Side-chain edits in a nanobody against a Bacillota N-acetyltransferase

The target was an N-acetyltransferase from Bacillota, with the sequence: MKDSIIIRTEKEKEYREVENLVRESFWNVYRPGCLEHYVLHQLRKDAAFVPELDFVMEMGEQIIGQNMFMKAEIQADDGRKIPIMTMGPICIAPNLKRKGYGKILLDYSLEQAKELGCGAICMEGNIDFYGKSGYKRDWT

The starting nanobody, numbered sequentially rather than by an antibody scheme, was: EVQLVESGGGLVQTGDSLRLSCAASGSLDGVYSMAWFRQAPGKQRELVARVTRNGNTNYADFAKVRFTISRDTAKQTVYLQMSSLRPEDTAVYYCAVLSIPRDYWGQGTQVTVSS

Predicted structure:
């Protein structure tokens, strides 16, 4: 069997396996231990969760990466509420980091979010606007 | 504008079955899910079940065995079949269309399960 890379949406039966991947990928990265797998577990139950943008990356039959999105809002300077999405956590299995898989997953994820009509994505507090319909961030 | 009309709630006894329906009026374009949430007095609203436009389902742990979500795409209607009801299932049940950029919510239908 050739090791091909496939990105697809996560299946419910895979939730535990994906949580374990996240736990291993973030273990001691930001703090002693890991909270990211617990956060993921909770976020899937939220109304803001977007199953169509809940991705796993497979190599062969092994899940080696994940990414996800949540709906959110920000308030513009003029008081408008602007729909956005948050992205993350995003991870690649520790033994496969720095081999380009993270970029492949990230680029795919962003393209899919844009195709579903996402105009802006927040990532670790930074917001990128995608203005193919002319929408622009109006604060500086 | 999407409007949601729920029906099928009521008072039933422990062990009964009940089927909730929710019809969406208006145009549903793009990618969306239809879902049931519930809220008991004094508690946070919680997911019961969700079905995506492509038919994929997701259930809360308490619902996996006893509840079934289904959808009639032609009628833009989602159903929740509830079996073996228990007093702890007593709540207001809300229908939702979860879409981008915003969600639409029904008014809720009361389900009361007596001992």
């Amino acid at each position: 069997m050739k090791d091909s890379i496939i990105i697809r949406t996560e299946k419910e039966k895979e939730y535990r396996e994906v949580e374990n991947l996240v736990r291993e990928s973030f273990w001691n990265v930001y703090r002693p231990g890991c909270l990211e797998h617990y956060v993921l577990h909770q976020l899937r139950k939220d109304a803001a969760f977007v199953p169509e943008l809940d991705f796993v990356m497979e190599m062969g039959e092994q899940i080696i990466g994940q990414n996800m999105f949540m709906k959110a809002e920000i308030q513009a300077d003029d008081g408008r509420k602007i729909p956005i999405m948050t992205m993350g956590p995003i991870c690649i299995a520790p033994n496969l980091k720095r081999k380009g898989y993270g970029k492949i997953l990230l680029d795919y994820s962003l393209e899919q979010a844009k195709e579903l009509g996402c105009g802006a994505i927040c990532m670790e507090g930074n917001i990128d606007f995608y203005g193919k319909s002319g929408y622009k961030r109006d604060w500086t | 504008e999407v409007q949601l009309v729920e029906s099928g709630g009521g008072l039933v006894q422990t062990g009964d079955s009940l089927r909730l329906s929710c019809a969406a009026s208006g145009s549903l374009d793009g990618v969306y899910s239809m879902a049931w949430f519930r809220q008991a007095p004094g508690k946070q609203r919680e997911l019961v079940a969700r079905v995506t436009r492509n038919g994929n389902t997701n259930y809360a742990d308490f619902a996996k065995v006893r509840f079934t979500i289904s959808r009639d795409t032609a009628k833009q209607t989602v159903y929740l079949q509830m079996s073996s009801l228990r007093p702890e299932d007593t709540a207001v049940y809300y229908c939702a269309v979860l879409s981008i950029p915003r969600d639409y919510w029904g008014q809720g239908t009361q389900v009361t399960v007596s001992s």

No measurements underlie the structures or binding outcomes described here; all are computed predictions.

The first variant combined Ser33Arg in CDR1 with Ser99Glu in CDR3 and was predicted to destabilize the complex greatly. Ser33 had grazed the target's Pro51 and Glu52, while the backbone of Ser99 had hydrogen-bonded to its Lys71. The new charges looked complementary, but no reliable pose emerged, perhaps because the longer side chains lacked room.

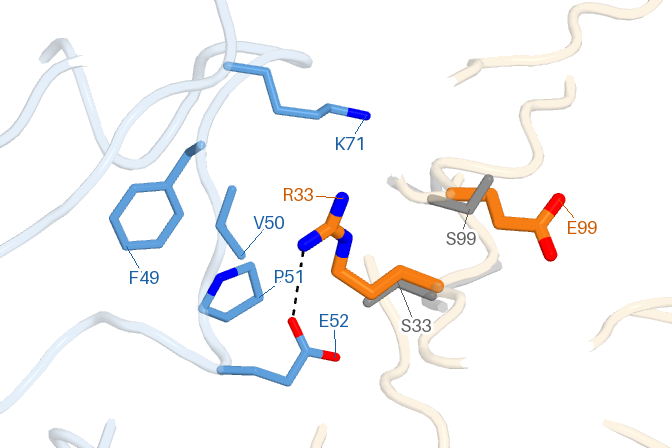
Ser33Arg and Ser99Glu near target Pro51, Glu52 and Lys71, with old side chains gray, new ones orange and target residues blue. Dashes in these pictures mark polar contacts in a single prediction; the description keeps to bonds found in a majority of the models.

With Val31Tyr in CDR1 and Asn58Lys in CDR2, predicted binding fell far below that of the current lead, still the starting design. Val31 had rested against the target's Glu52 and Leu116, and Asn58 had hydrogen-bonded to its Glu12 and Tyr15. The enlarged pair could not be placed with confidence, and neither edit could be blamed individually.

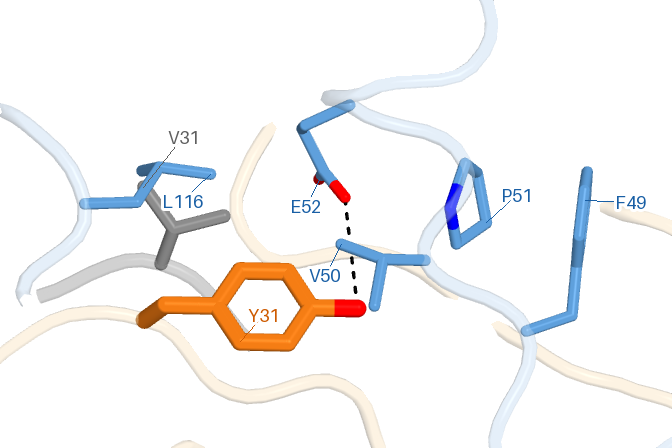
Val31Tyr near target Glu52 and Leu116.

For Ser99Gly with Pro101Phe, both in CDR3, the computed verdict was much worse binding. The Ser99 backbone had held the target's Lys71, and Pro101 had lain against its Pro83. Removing a proline while adding a glycine may have loosened the loop, and no dependable complex was obtained.

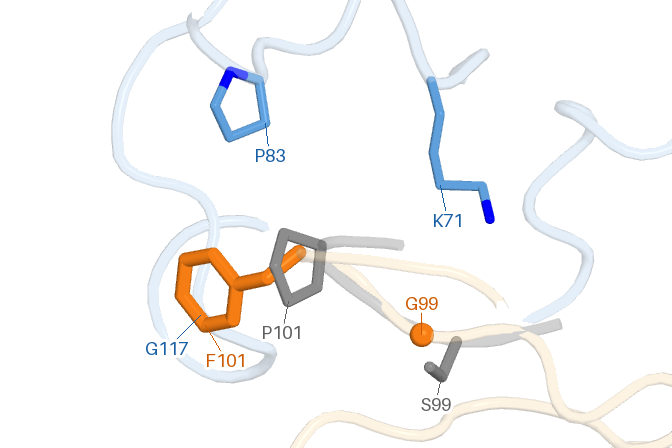
Ser99Gly and Pro101Phe near target Lys71, Pro83 and Gly117.

Under Ser33Tyr and Ile100Leu, the modelled interaction was strongly disfavoured. Ile100 in CDR3 had fitted against the target's Met85 and Leu116, whereas Ser33 made only glancing contact. The binding mode became uncertain. Both bulky replacements of Ser33 had now fared poorly, suggesting limited space, although each had a companion edit.

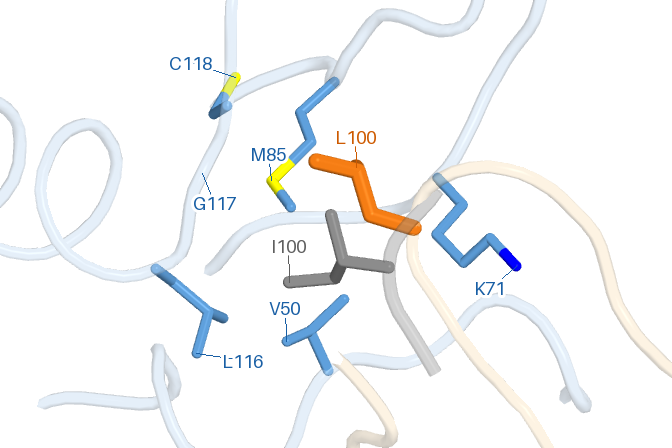
Ile100Leu near target Met85 and Leu116.

With Pro101Phe alone, the binder was expected to bind about as before. The ring gave up proline's contact with the target's Pro83 and only brushed Leu116 and Gly117. Elsewhere, binder Asn58 settled against Tyr15 while Arg50 left Pro51. The edit was not kept, but its neutrality implicated Ser99Gly, or the pairing, in the earlier loss.

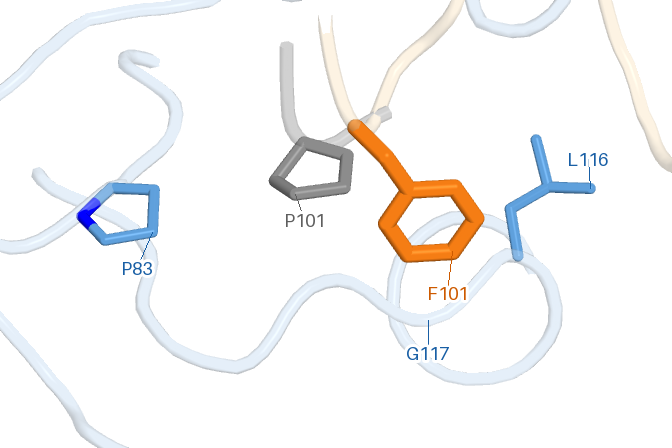
Pro101Phe near target Pro83, Leu116 and Gly117.

Val31Lys together with Tyr59His in CDR2 was predicted to stabilize the complex. Lys31 retained the contact with the target's Leu116, probably through its aliphatic stem, though not that with Glu52. Where Tyr59 had scarcely reached the target's helical Glu12, His59 bonded to it through the backbone. Binder Ser33 and Arg50 also gained hydrogen bonds, to Glu52 and the Asp46 backbone respectively. Both edits entered the current lead.

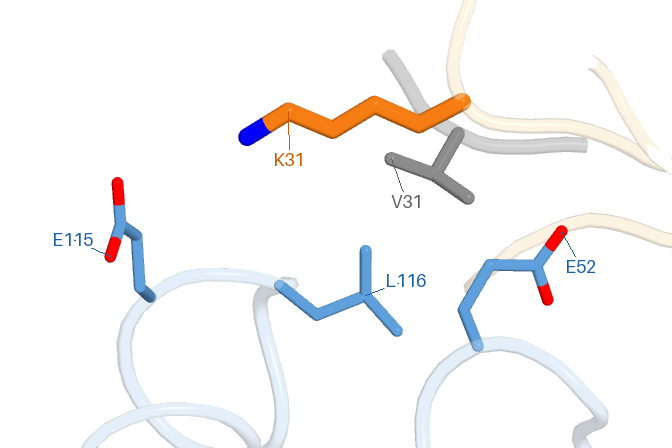
Val31Lys near target Glu52, Glu115 and Leu116.

Tyr32Asn in CDR1 with Ser99Gly raised predicted binding above the current lead, and both were retained. Residue 32 still only skimmed the target's Glu52, and Gly99 preserved the backbone bond to Lys71, which needs no side chain. The new contact lay elsewhere, a hydrogen bond from framework Asp61 to the target's His41, so local contacts did not explain the gain. Glycine was evidently acceptable in this setting.

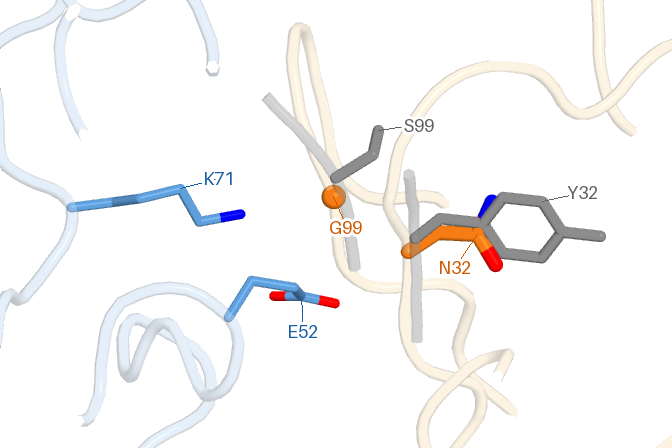
Tyr32Asn and Ser99Gly near target Glu52 and Lys71.

The computed verdict on Asn58Thr with the reversion His59Tyr was worse binding. Thr58 hydrogen-bonded to the target's Tyr15, replacing asparagine's packing there and its bond to the Arg44 backbone. His59 had by now engaged Glu12 through both backbone and side chain, and tyrosine lost both bonds. The binder's Thr57–Glu12, Asp61–His41 and Arg50–Asp46 bonds also disappeared, suggesting a wider loosening around CDR2.

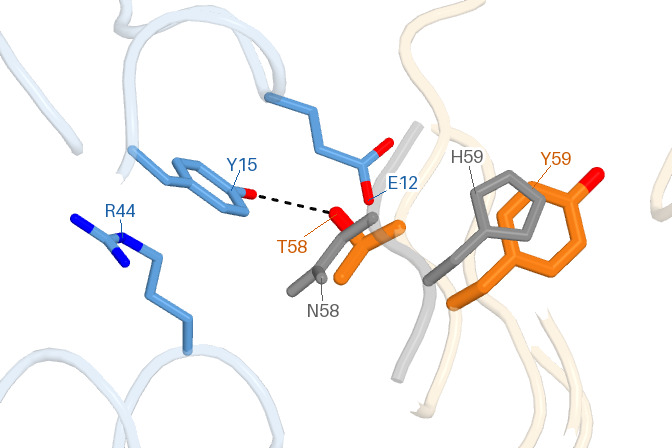
Asn58Thr and His59Tyr near target Glu12, Tyr15 and Arg44.

Under Gly30Asn in CDR1 and Pro101Phe, the modelled interaction was favoured, and both edits were carried forward. Residue 30 had no persistent target contact before or after. Pro101 had none in the current lead either, whereas Phe101 lay against the target's Gly117, whose lack of a side chain can let a ring approach closely. Binder Ile100 meanwhile left Met85. Since Pro101Phe had earlier been neutral, the gain may have depended on Asn30 or on the intervening edits.

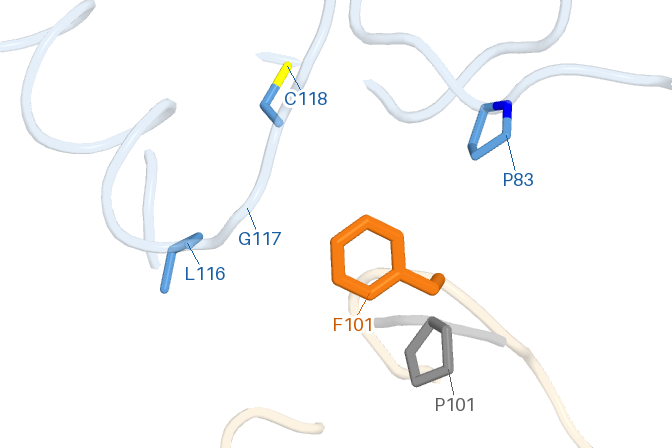
Pro101Phe near target Pro83, Leu116 and Gly117.

With Asn58Thr alone, the binder was expected to bind more tightly, and this variant became the current lead. Threonine offers a hydroxyl and a methyl group, and it both hydrogen-bonded to and packed against the target's Tyr15. This apparently outweighed the loss of backbone bonds from residue 58 to Arg44 and from binder Arg50 to Asp46 and Phe49. His59Tyr thus became the likelier cause of the earlier setback, although the backgrounds differed.

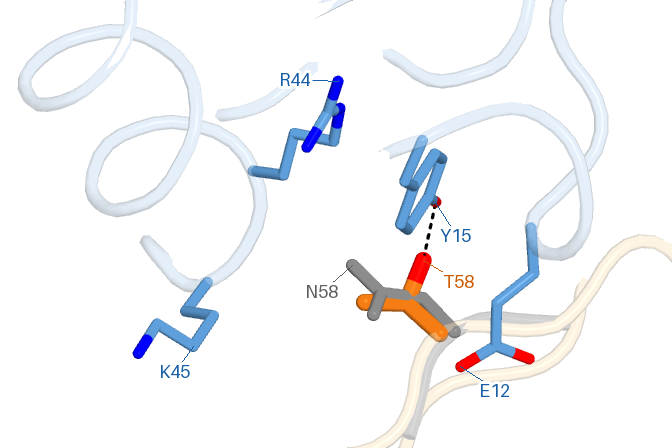
Asn58Thr near target Glu12, Tyr15 and Arg44.

Arg50Ile in CDR2 was predicted to destabilize the complex severely. Arginine had hydrogen-bonded to the backbone of the target's Arg44 while lying along Phe49 and Pro51. Isoleucine has neither that reach nor a side-chain donor, which plausibly explains why no credible pose remained.

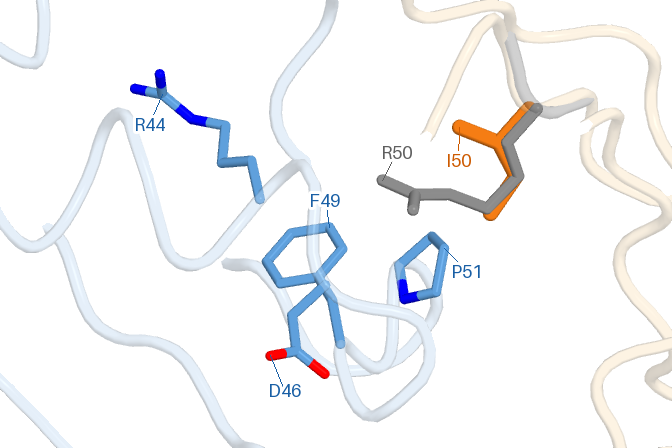
Arg50Ile, overlaid on the earlier design's pose, near target Arg44, Phe49 and Pro51.

Asp103Trp in CDR3 sent predicted binding far below the current lead. Aspartate had formed a salt bridge with Lys71 on a target strand. Tryptophan removed the charge and added bulk, and the binder no longer docked convincingly.

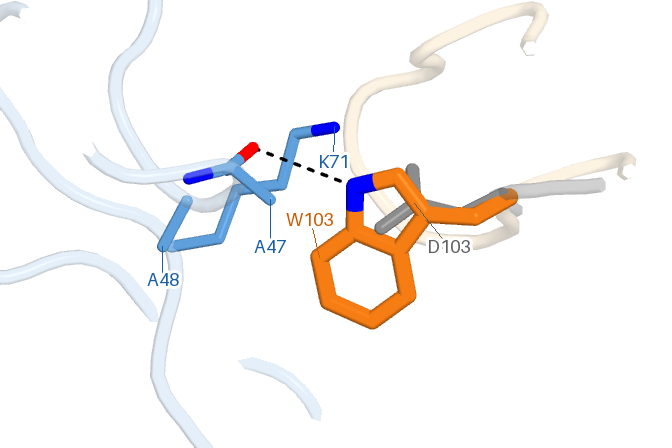
Asp103Trp near target Ala47, Ala48 and Lys71.

For Asn56Tyr in CDR2 with Asp103Met, the computed verdict was far worse binding. The edits removed the asparagine that bonded to the backbone of the target's Glu10 and the charge that paired with Lys71. No trustworthy pose was found, and the contribution of Asn56Tyr could not be separated.

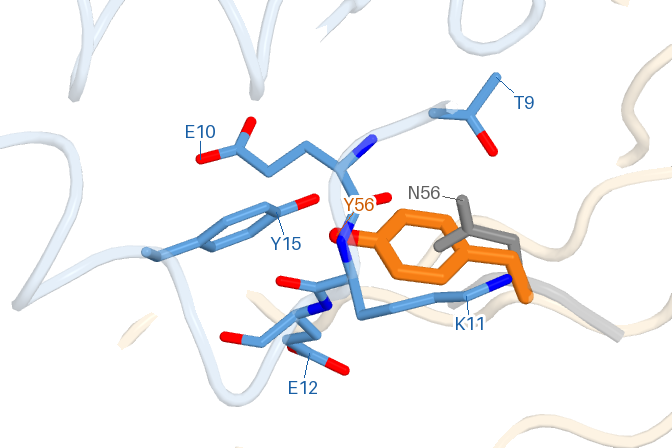
Asn56Tyr, overlaid on the earlier design's pose, near target Thr9, Glu10 and Glu12.

Under Asp103Ile, the modelled interaction was heavily disfavoured. Isoleucine packed against the target's Ala47 and Lys71 in place of the salt bridge. Binder Phe101 gained contacts with Pro83 and Cys118, but Lys31 lost Glu52 and Leu116, and Asn56 lost Glu10. With three different hydrophobic replacements faring badly, the missing negative charge was the simplest explanation.

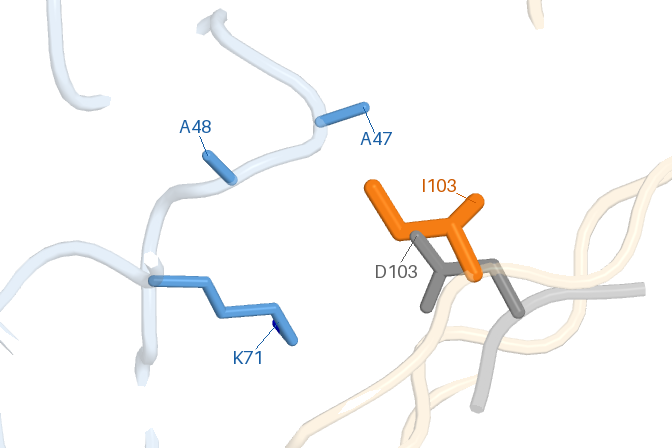
Asp103Ile near target Ala47, Ala48 and Lys71.

With Thr57Ile in CDR2, the binder was expected to bind much as before, and the edit was not kept. Threonine's hydrogen bond to the target's Glu12 gave way to faint contact with Glu12 and Tyr15. That bond seemed dispensable, perhaps because His59 also engaged the glutamate.

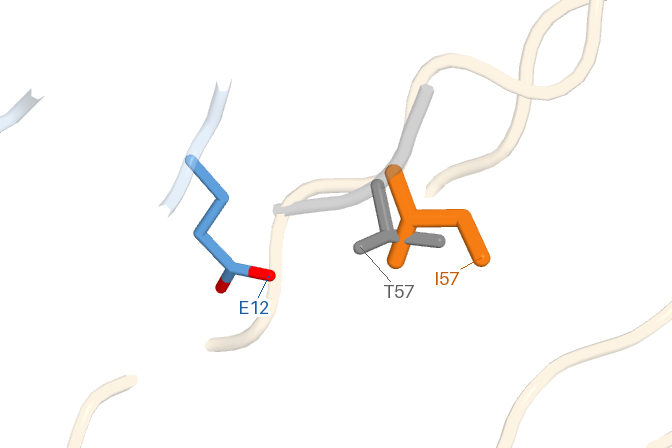
Thr57Ile near target Glu12.

Asn32Lys with Gly99Tyr was predicted to destabilize the complex markedly. Lys32 remained at the fringe of the target's Glu52 without forming a salt bridge, and Tyr99 kept the backbone bond to Lys71. Binder Lys31 lost Glu52 and Leu98 lost Ala47, while Ser33, Asn56 and Ile100 gained contacts. These mixed shifts did not account for so large a decline.

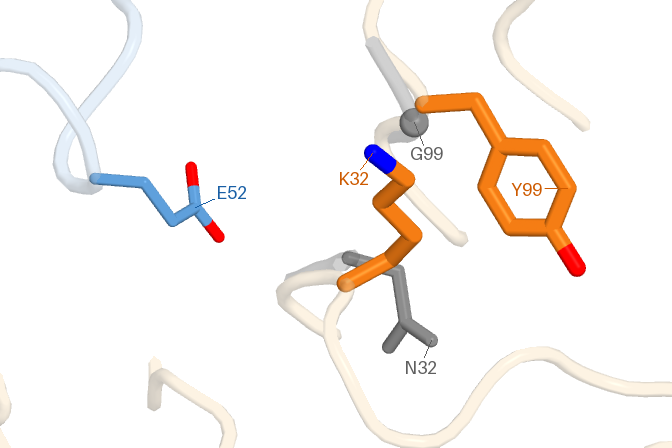
Asn32Lys and Gly99Tyr, with target Glu52.

The best design overall carried Gly30Asn, Val31Lys, Tyr32Asn, Asn58Thr, Tyr59His, Ser99Gly and Pro101Phe. It had a confidently modelled interface and was predicted to bind far better than the start. Its sequence was: EVQLVESGGGLVQTGDSLRLSCAASGSLDNKNSMAWFRQAPGKQRELVARVTRNGNTTHADFAKVRFTISRDTAKQTVYLQMSSLRPEDTAVYYCAVLGIFRDYWGQGTQVTVSS

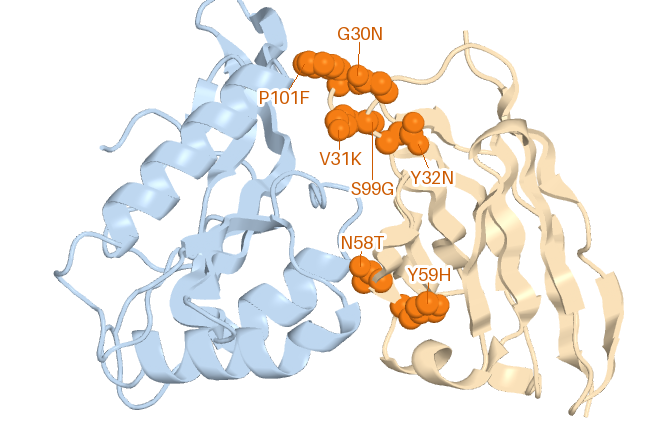
The final complex, with the target pale blue, the binder pale orange and side chains that differ from the start as orange spheres.

Taken together, the predictions favoured a binder with an acidic residue at 103 opposite the target's Lys71, and a long hydrogen-bond donor, arginine, at 50 to reach the Arg44 backbone and cover Phe49 and Pro51. They favoured threonine at 58 against Tyr15 and, less certainly, histidine at 59 against Glu12. Supporting contacts came from binder Lys31 on Glu52 and Leu116, Phe101 on Gly117, the Gly99 backbone on Lys71, Asn56 on Glu10, Asp61 on His41, and the hydrophobic Phe37, Leu98 and Trp105 around Ala47. Position 57 tolerated isoleucine. The clearest edits to avoid were hydrophobic replacements of Arg50 or Asp103; large side chains at 33 and 99 were also suspect, although they were tested only alongside other edits.